# Nanobody mutations at a tryptophan loop of methionyl-tRNA formyltransferase

A tryptophan set between two prolines marked the site on the target, methionyl-tRNA formyltransferase from Faecalibacterium sp. CAG:82-related_59_9. The binder was a nanobody, numbered sequentially along its chain. All structures and outcomes here were computed by structure prediction, and none was measured.

Target sequence: MLDKAMAEFKLSESAAHIHNWVRGMNPWPGAWFMTAGGKKIKVMECRVAPSHGEAPGTVLATKPLTVACGEGAVQLLHVVPEGKKPMDGTSFAAGLRLKTGDSL

Starting nanobody: QVQLVESGGGLVQAGGSLRLSCAASGATSPFRFMTWFRQAPGKEREFVAAVLMSSGVTTYLPSVKGRFTISRDNAKNTVYLQMSSLKPEDTAVYYCGGFLASSRSYSEDSMYWGQGTQVTVSS

Predicted structure:
Amino acid sequence: MLDKAMAEFKLSESAAHIHNWVRGMNPWPGAWFMTAGGKKIKVMECRVAPSHGEAPGTVLATKPLTVACGEGAVQLLHVVPEGKKPMDGTSFAAGLRLKTGDSL
Amino acid sequence: QVQLVESGGGLVQAGGSLRLSCAASGATSPFRFMTWFRQAPGKEREFVAAVLMSSGVTTYLPSVKGRFTISRDNAKNTVYLQMSSLKPEDTAVYYCGGFLASSRSYSEDSMYWGQGTQVTVSS
Repeated sequence: MLDKAMAEFKLSESAAHIHNWVRGMNPWPGAWFMTAGGKKIKVMECRVAPSHGEAPGTVLATKPLTVACGEGAVQLLHVVPEGKKPMDGTSFAAGLRLKTGDSL
Repeated sequence: QVQLVESGGGLVQAGGSLRLSCAASGATSPFRFMTWFRQAPGKEREFVAAVLMSSGVTTYLPSVKGRFTISRDNAKNTVYLQMSSLKPEDTAVYYCGGFLASSRSYSEDSMYWGQGTQVTVSS
């Protein structure tokens, strides 16, 4: 009866919401979001960080991968891209060739 | 033994409101989260809402956001779904679920489900 939609979050939520959701949904079912490119990314660990009003999903830094939210930002410390092994957020960003200012 | 019992379903006209309740009994530890799912005849079950029991953080199916509110009462081990502005497409059996987390290794086996309560919205 479970629908994975339950664990989904949007980067348009606040960083505080996302941080709580990630902690609450781990280790099961695992909080996840959809990138602009349509990839499902499970987040195993994140940390709240400041932002300056950038649009949600904007990459603020890649080491560690830091992404703007609806309010604040999150550092994506450990992630599991769909079909891939767990990796740190910096390696994930490098694999996607993300740069500051890109949309995640 | 842990049991979840839904109540509050029924017939209501479009635009009306209902409040569903889900009371948990027999649990000796808190639920990590509680959730509502629904299933209409001939359709797959669909997530509706969930709440983290400790923080109160919630999430909703987009089509019900703004119309439905999930809430919890930790003292009663109870979760509620306040439904307003009901539409015929909300007609379904509504199921309450709870994730009882007491170990470091989790699976769907830690979920408990109620038997469901019927909600029917007429035009």

The nanobody's CDR3 gathered around that tryptophan, W28, and CDR2 covered the target helix carrying H17, N20 and W21. CDR1 lay against the target's M6, M25 and neighboring loop, while the framework met L2 through M6. Mutated positions below belong to the nanobody, and the residues they touched belong to the target. Each design was made from, and compared with, the best design so far.

## The methionine patch and W28

Design 1 combined F33Y, T35S and R104D. In CDR1, F33 had packed against M6, M25, W28 and P29, and T35 against M6; R104 in CDR3 had no stable contact. The set was predicted to be very harmful, and no reliable pose emerged. A tyrosine hydroxyl may have been costly to bury in this nonpolar patch, although the other mutations could have contributed.

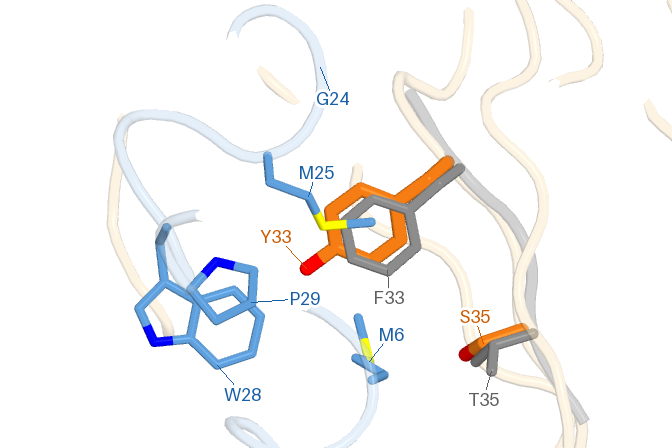
F33Y and T35S near target M6, M25, W28 and P29, with old side chains in gray, new ones in orange and target residues in blue. The close-ups each come from a single predicted structure, whose polar contacts are dashed; some don't hold up in repeat predictions, and the text doesn't count them.

Design 2 paired L52M in CDR2, where leucine had rested on W21 and G24, with F99L in CDR3, where phenylalanine had met W28. The prediction was that they were harmful. M52 kept the same partners, but L99 only grazed W28, and the nanobody's V57 lost N20. Looser packing was a plausible cause.

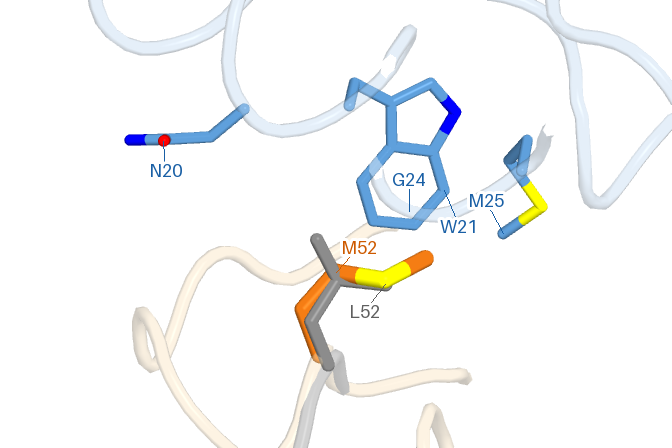
L52M beside target N20, W21, G24 and M25.

Design 3 carried S55A, F99I and S102G. Of the old residues, only F99 had a steady partner, W28. This combination was predicted to be helpful and became the best design so far. A55 now packed against N20, I99 held W28, and G102 made no lasting contact. The nanobody's R32 gained a hydrogen bond to the G24 backbone, while its K65 lost a salt bridge to E13. No mutation could be credited alone, but position 99 evidently did not need an aromatic ring.

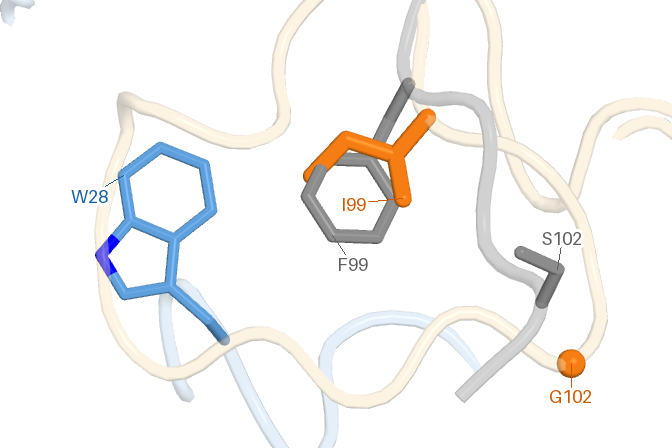
F99I and S102G with target W28.

## The backbone from G24 to W28

Design 4 introduced R32V, A50V and S107T. R32 in CDR1 had hydrogen-bonded to the backbone of G24, N26 and W28, whereas A50 had only brushed W21, and S107 W28. The result was predicted to be strongly harmful. V32 merely packed against G24, V50 reached M6, W21 and M25, T107 stayed marginal, and V57 lost N20. The added packing apparently could not replace the hydrogen bonds that arginine can donate to backbone carbonyls.

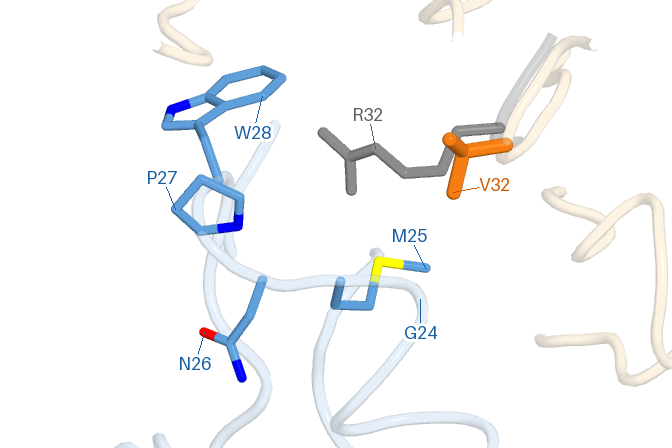
R32V beside the target stretch from G24 to W28.

In design 5, F33Q replaced the ring lying on M6, M25 and P29, and A55V enlarged the residue against N20. The pair was predicted to be very harmful, leaving the binding mode uncertain. Glutamine's polar amide probably suited the methionines poorly, and valine may have crowded N20.

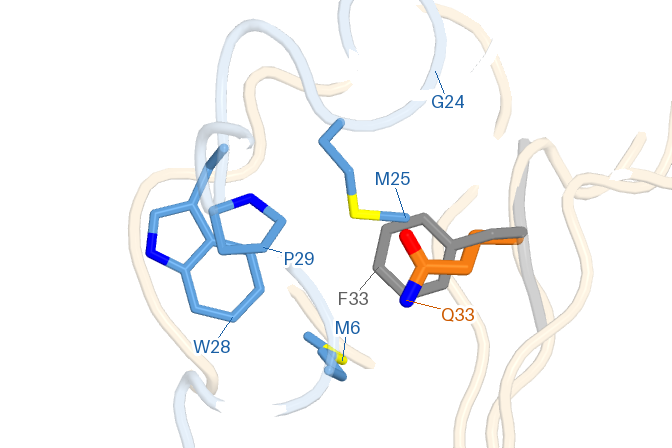
F33Q laid onto the earlier pose, near target M6, M25 and P29.

Design 6 made L52N, Y106H and S107R. L52 had covered N20, W21 and G24, Y106 had leaned on P27, and S107 had skimmed W28. Predicted to be severely harmful, this design could not be placed with confidence. Asparagine is close to leucine in size but polar, so it may have been a poor cover for W21.

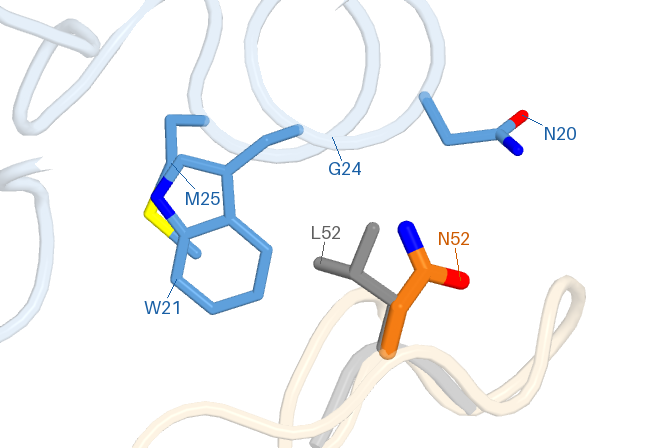
L52N laid onto the earlier pose, beside target N20, W21 and G24.

Design 7 joined R32W, at the arginine bonded to the loop backbone, with Y106H, at the contact with P27. These too were predicted to be very harmful, and no dependable pose was found. Tryptophan's rigid ring was unlikely to reproduce arginine's reach and hydrogen bonding.

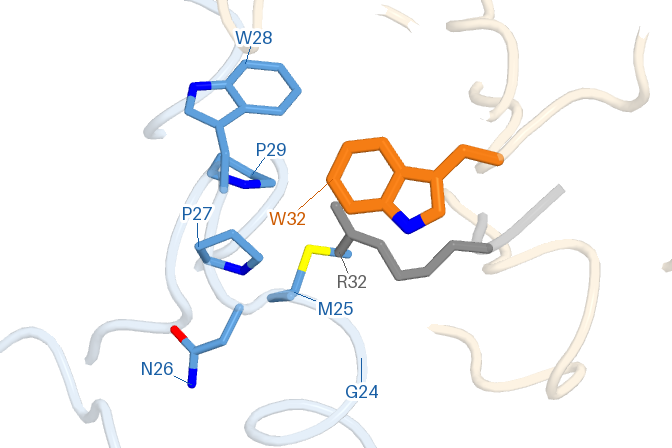
R32W along the target segment from G24 to P29.

Design 8 shortened side chains through R32A, S105G and E108D. R32 had bonded to the loop, S105 had lightly touched P27 and W28, and E108 had hydrogen-bonded to the L2 backbone while packing against L2 and W28. The model judged the set highly harmful and settled on no pose. Alanine's side chain cannot form hydrogen bonds, and aspartate may have fallen short of L2.

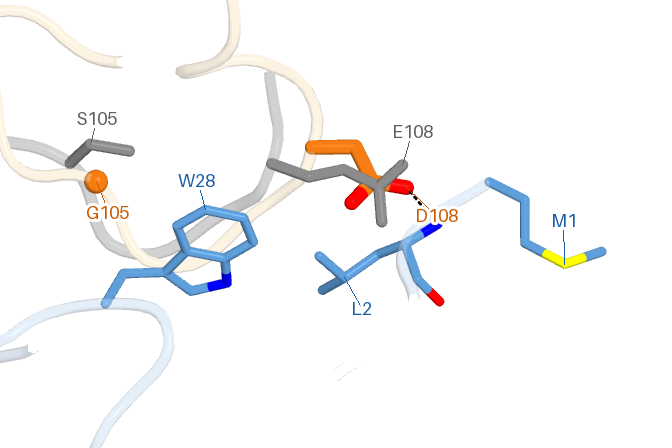
E108D and S105G near target M1, L2 and W28.

## The helical face around W21

Design 9 comprised T35W, A55N and T59W. T35 had been in slight contact with M6, while A55 had packed against N20 and T59 against W21. A large harmful effect was predicted, with no credible pose. Tryptophans in place of small threonines may have overfilled the interface.

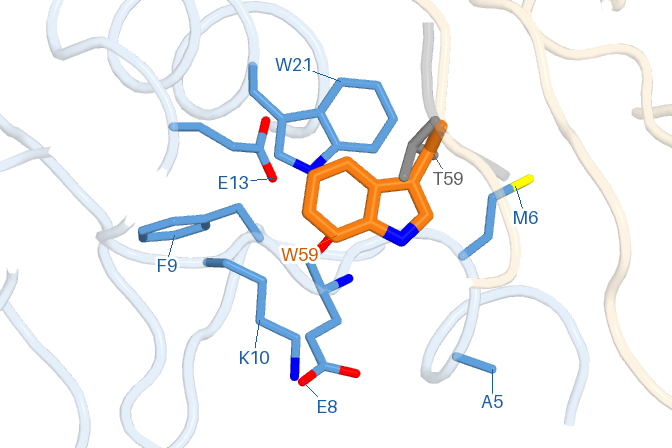
T59W among target residues including M6, E13 and W21.

Design 10 brought together L52F, I99L and E108D, altering the cover on N20, W21 and G24, the contact with W28, and the bond to L2. The mutations were predicted to be very harmful and gave no trustworthy arrangement. Each preserved its chemical class, which suggested that shape and reach mattered as well.

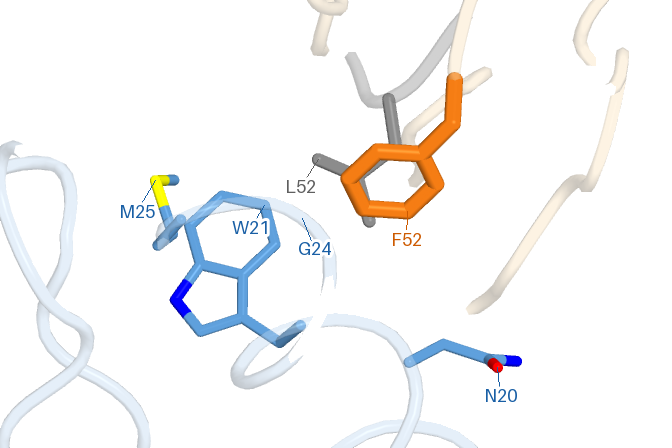
L52F beside target N20, W21, G24 and M25.

Design 11 contained F33I, L52F and T58I. F33 had sat on M6, M25 and P29, L52 on N20, W21 and G24, and T58 at the fringe of H17 and W21. Again the prediction was strongly harmful, and the pose was unresolved. Hydrophobicity alone seemed insufficient: isoleucine lacks a flat ring, and phenylalanine may have been too broad at 52.

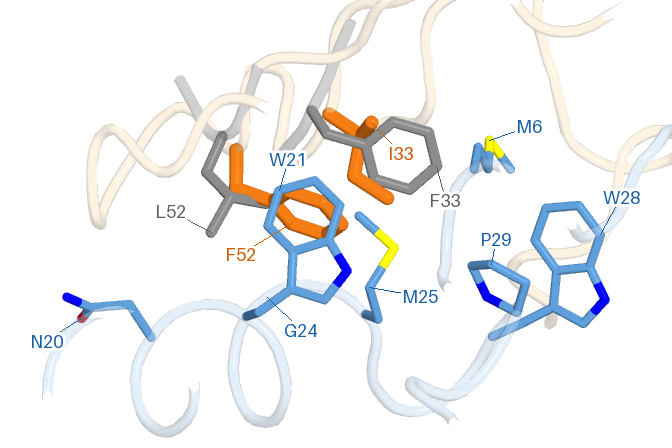
L52F and F33I laid onto the earlier pose, near target M6, W21, G24, M25 and P29.

Design 12 used F33W, V57T and Y106H. F33 had occupied the methionine patch, V57 had packed along H17, N20 and W21, and Y106 had met P27. Together they were predicted to be very harmful, with no convincing pose. The larger ring may not have fitted at 33, and threonine put a hydroxyl where valine had offered a methyl group.

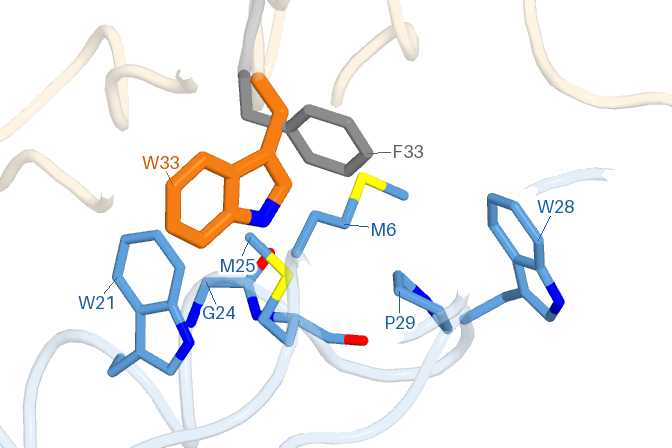
F33W laid onto the earlier pose, near target M6, M25, W28 and P29.

In design 13, R32F, F33I and V57S replaced residues that had held the loop backbone, the methionine patch and the helix, respectively. The outcome was predicted to be severely harmful, and placement was unreliable. With so many regions disturbed, no single cause could be identified.

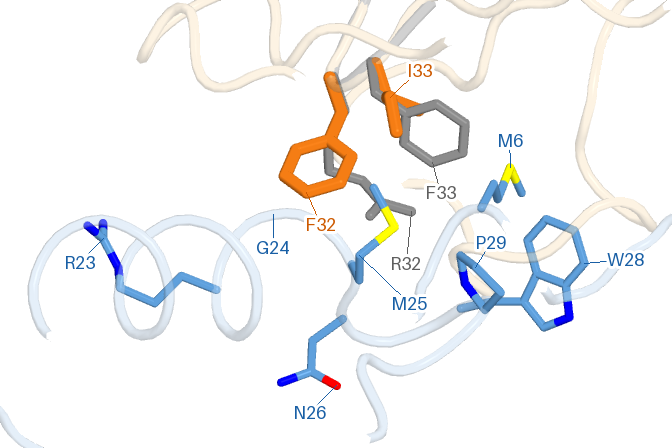
R32F and F33I laid onto the earlier pose, near target M6, G24, M25, N26 and W28.

Design 14 changed CDR2 through A50P and L52T. A50 had grazed W21, and L52 had spanned N20, W21 and G24. This pair was predicted to be very harmful. P50 packed against M6 and W21, while T52 kept W21 and G24 but lost N20. Elsewhere, the nanobody's F37 lost D3 and M6, and E108 gained M1. Proline may have distorted the strand and shifted the framework, and threonine probably covered the helix less fully.

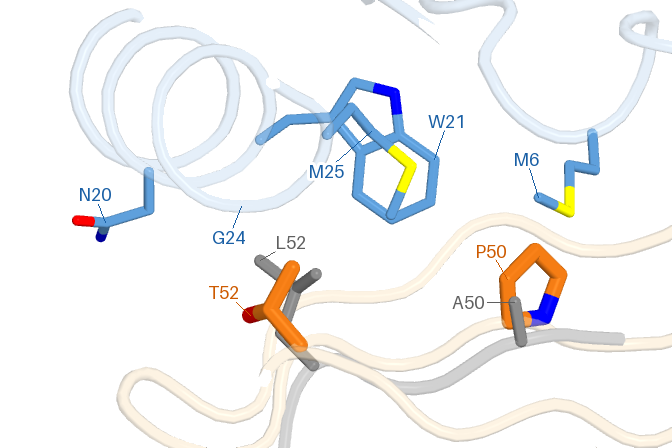
L52T and A50P near target M6, N20, W21 and G24.

Design 15 combined L52M and T59L, both at residues that had packed against W21. The computed effect was strongly harmful, with no well-defined pose. Methionine had kept its contacts in design 2, so the bulkier leucine at 59 was a suspect, although it was never tested alone.

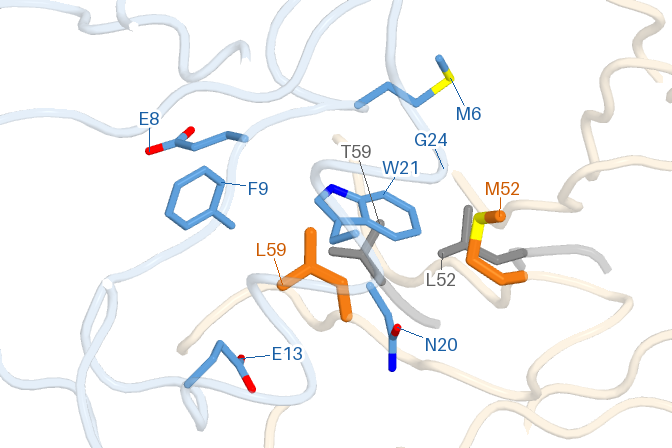
L52M and T59L near target E13, N20, W21 and G24.

Design 16 paired R32H, at the bonds to the loop, with L52I, at the contact with N20, W21 and G24. It was predicted to be highly harmful and yielded no secure pose. Histidine is much shorter than arginine, and isoleucine branches closer to the backbone than leucine, so either could have spoiled the fit.

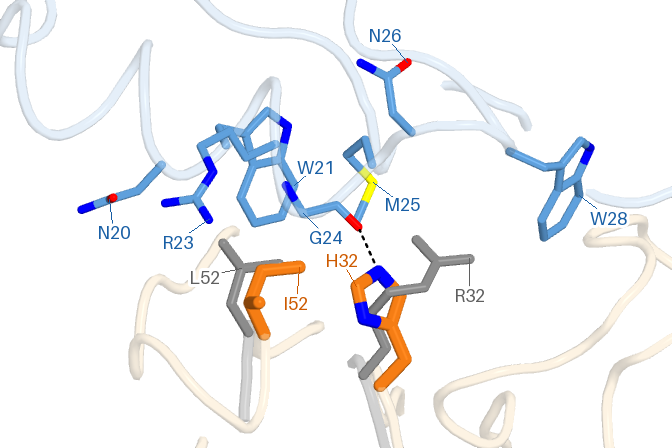
R32H and L52I near target W21, G24, N26 and W28.

## P27 and the adjoining loop

Design 17 made S54G in CDR2, where serine had no steady partner, and Y106Q in CDR3, where tyrosine had packed against P27. The pair was predicted to be helpful and was carried forward as the best design so far. Q106 still packed against P27, and G54 had no regular contact, so the contacts did not explain the gain. They did suggest that a ring was unnecessary at 106.

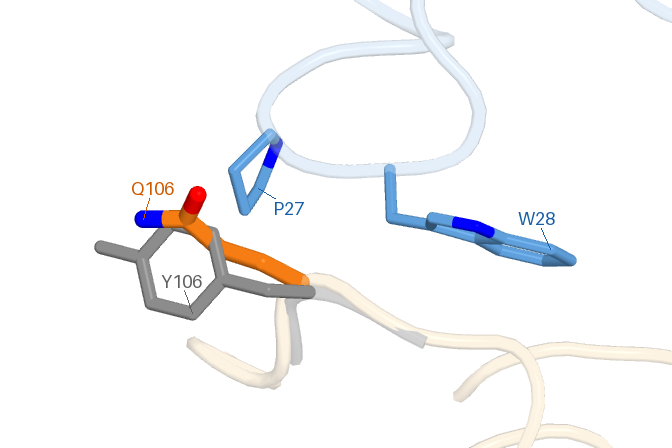
Y106Q beside target P27 and W28.

Design 18 introduced R32Q, F33L and S107D. R32 had now been bonded to the backbone of G24 and W28, F33 had covered M6, M25 and P29, and S107 had brushed W28. These mutations were predicted to be very harmful. Q32 kept only the bond to G24, L33 reached only M25, and D107 remained peripheral. The nanobody's L52 also lost N20, and E108 its bond to L2. The smaller CDR1 side chains appeared to do only part of the work of those they replaced.

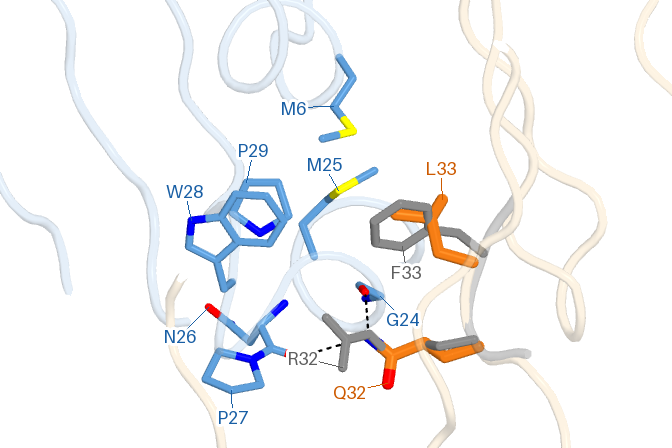
R32Q and F33L near target M6, G24, M25, W28 and P29.

Design 19 carried R32P, L52N and S107D, at residues that had bonded to the loop, covered W21 and skimmed W28, respectively. The set was predicted to be severely harmful, and its pose remained undetermined. Proline cannot donate hydrogen bonds, and asparagine again put a polar group where leucine had packed.

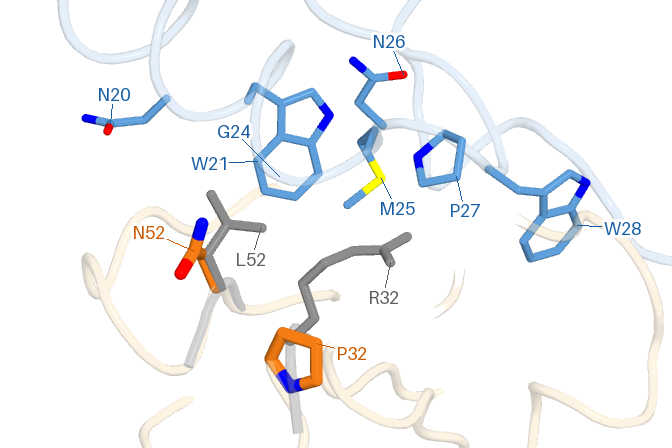
R32P and L52N laid onto the earlier pose, near target W21, G24 and W28.

## The whole interface

Design 17 was the best overall, carrying S54G, S55A, F99I, S102G and Y106Q. It was predicted to be far better than the starting nanobody, although confidence in its interface was only moderate.

Final nanobody: QVQLVESGGGLVQAGGSLRLSCAASGATSPFRFMTWFRQAPGKEREFVAAVLMGAGVTTYLPSVKGRFTISRDNAKNTVYLQMSSLKPEDTAVYYCGGILAGSRSQSEDSMYWGQGTQVTVSS

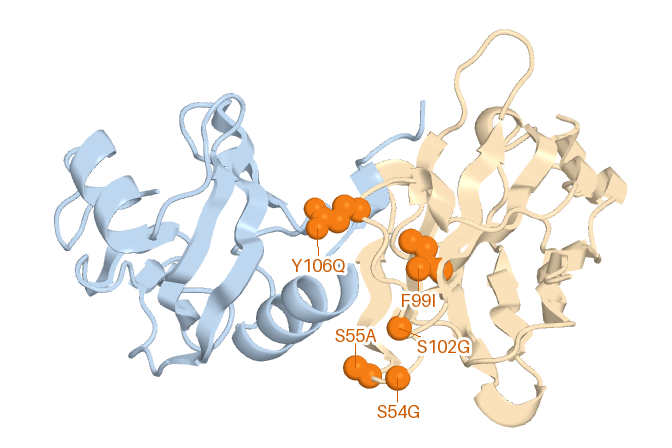
The final complex, with the target in pale blue, the nanobody in pale orange and side chains that differ from the start as orange spheres.

The predictions favored a long hydrogen-bond donor, R32, against the target backbone at G24 and W28, and a flat nonpolar ring, F33, on M6, M25 and P29. On the helix they favored compact side chains: L52 over N20, W21 and G24, a small A55 at N20, V57 along H17, N20 and W21, and T59 at W21. The target's W28 was held by the aliphatic I99 and M111 and by E108, which was long enough to bond to the L2 backbone as well, while Q106 sufficed at P27. The nanobody's T35, F37, F47 and W113 covered the stretch from L2 to M6, with F47 adding a backbone hydrogen bond to D3.

The predictions argued against replacing R32, F33 or L52, even with similar residues, and against shortening E108 or adding bulk at 35, 50, 55 or 59. Because mutations always came in groups, these preferences remained inferences, best supported at 32, 33 and 52, where every design with a substitution fared worse.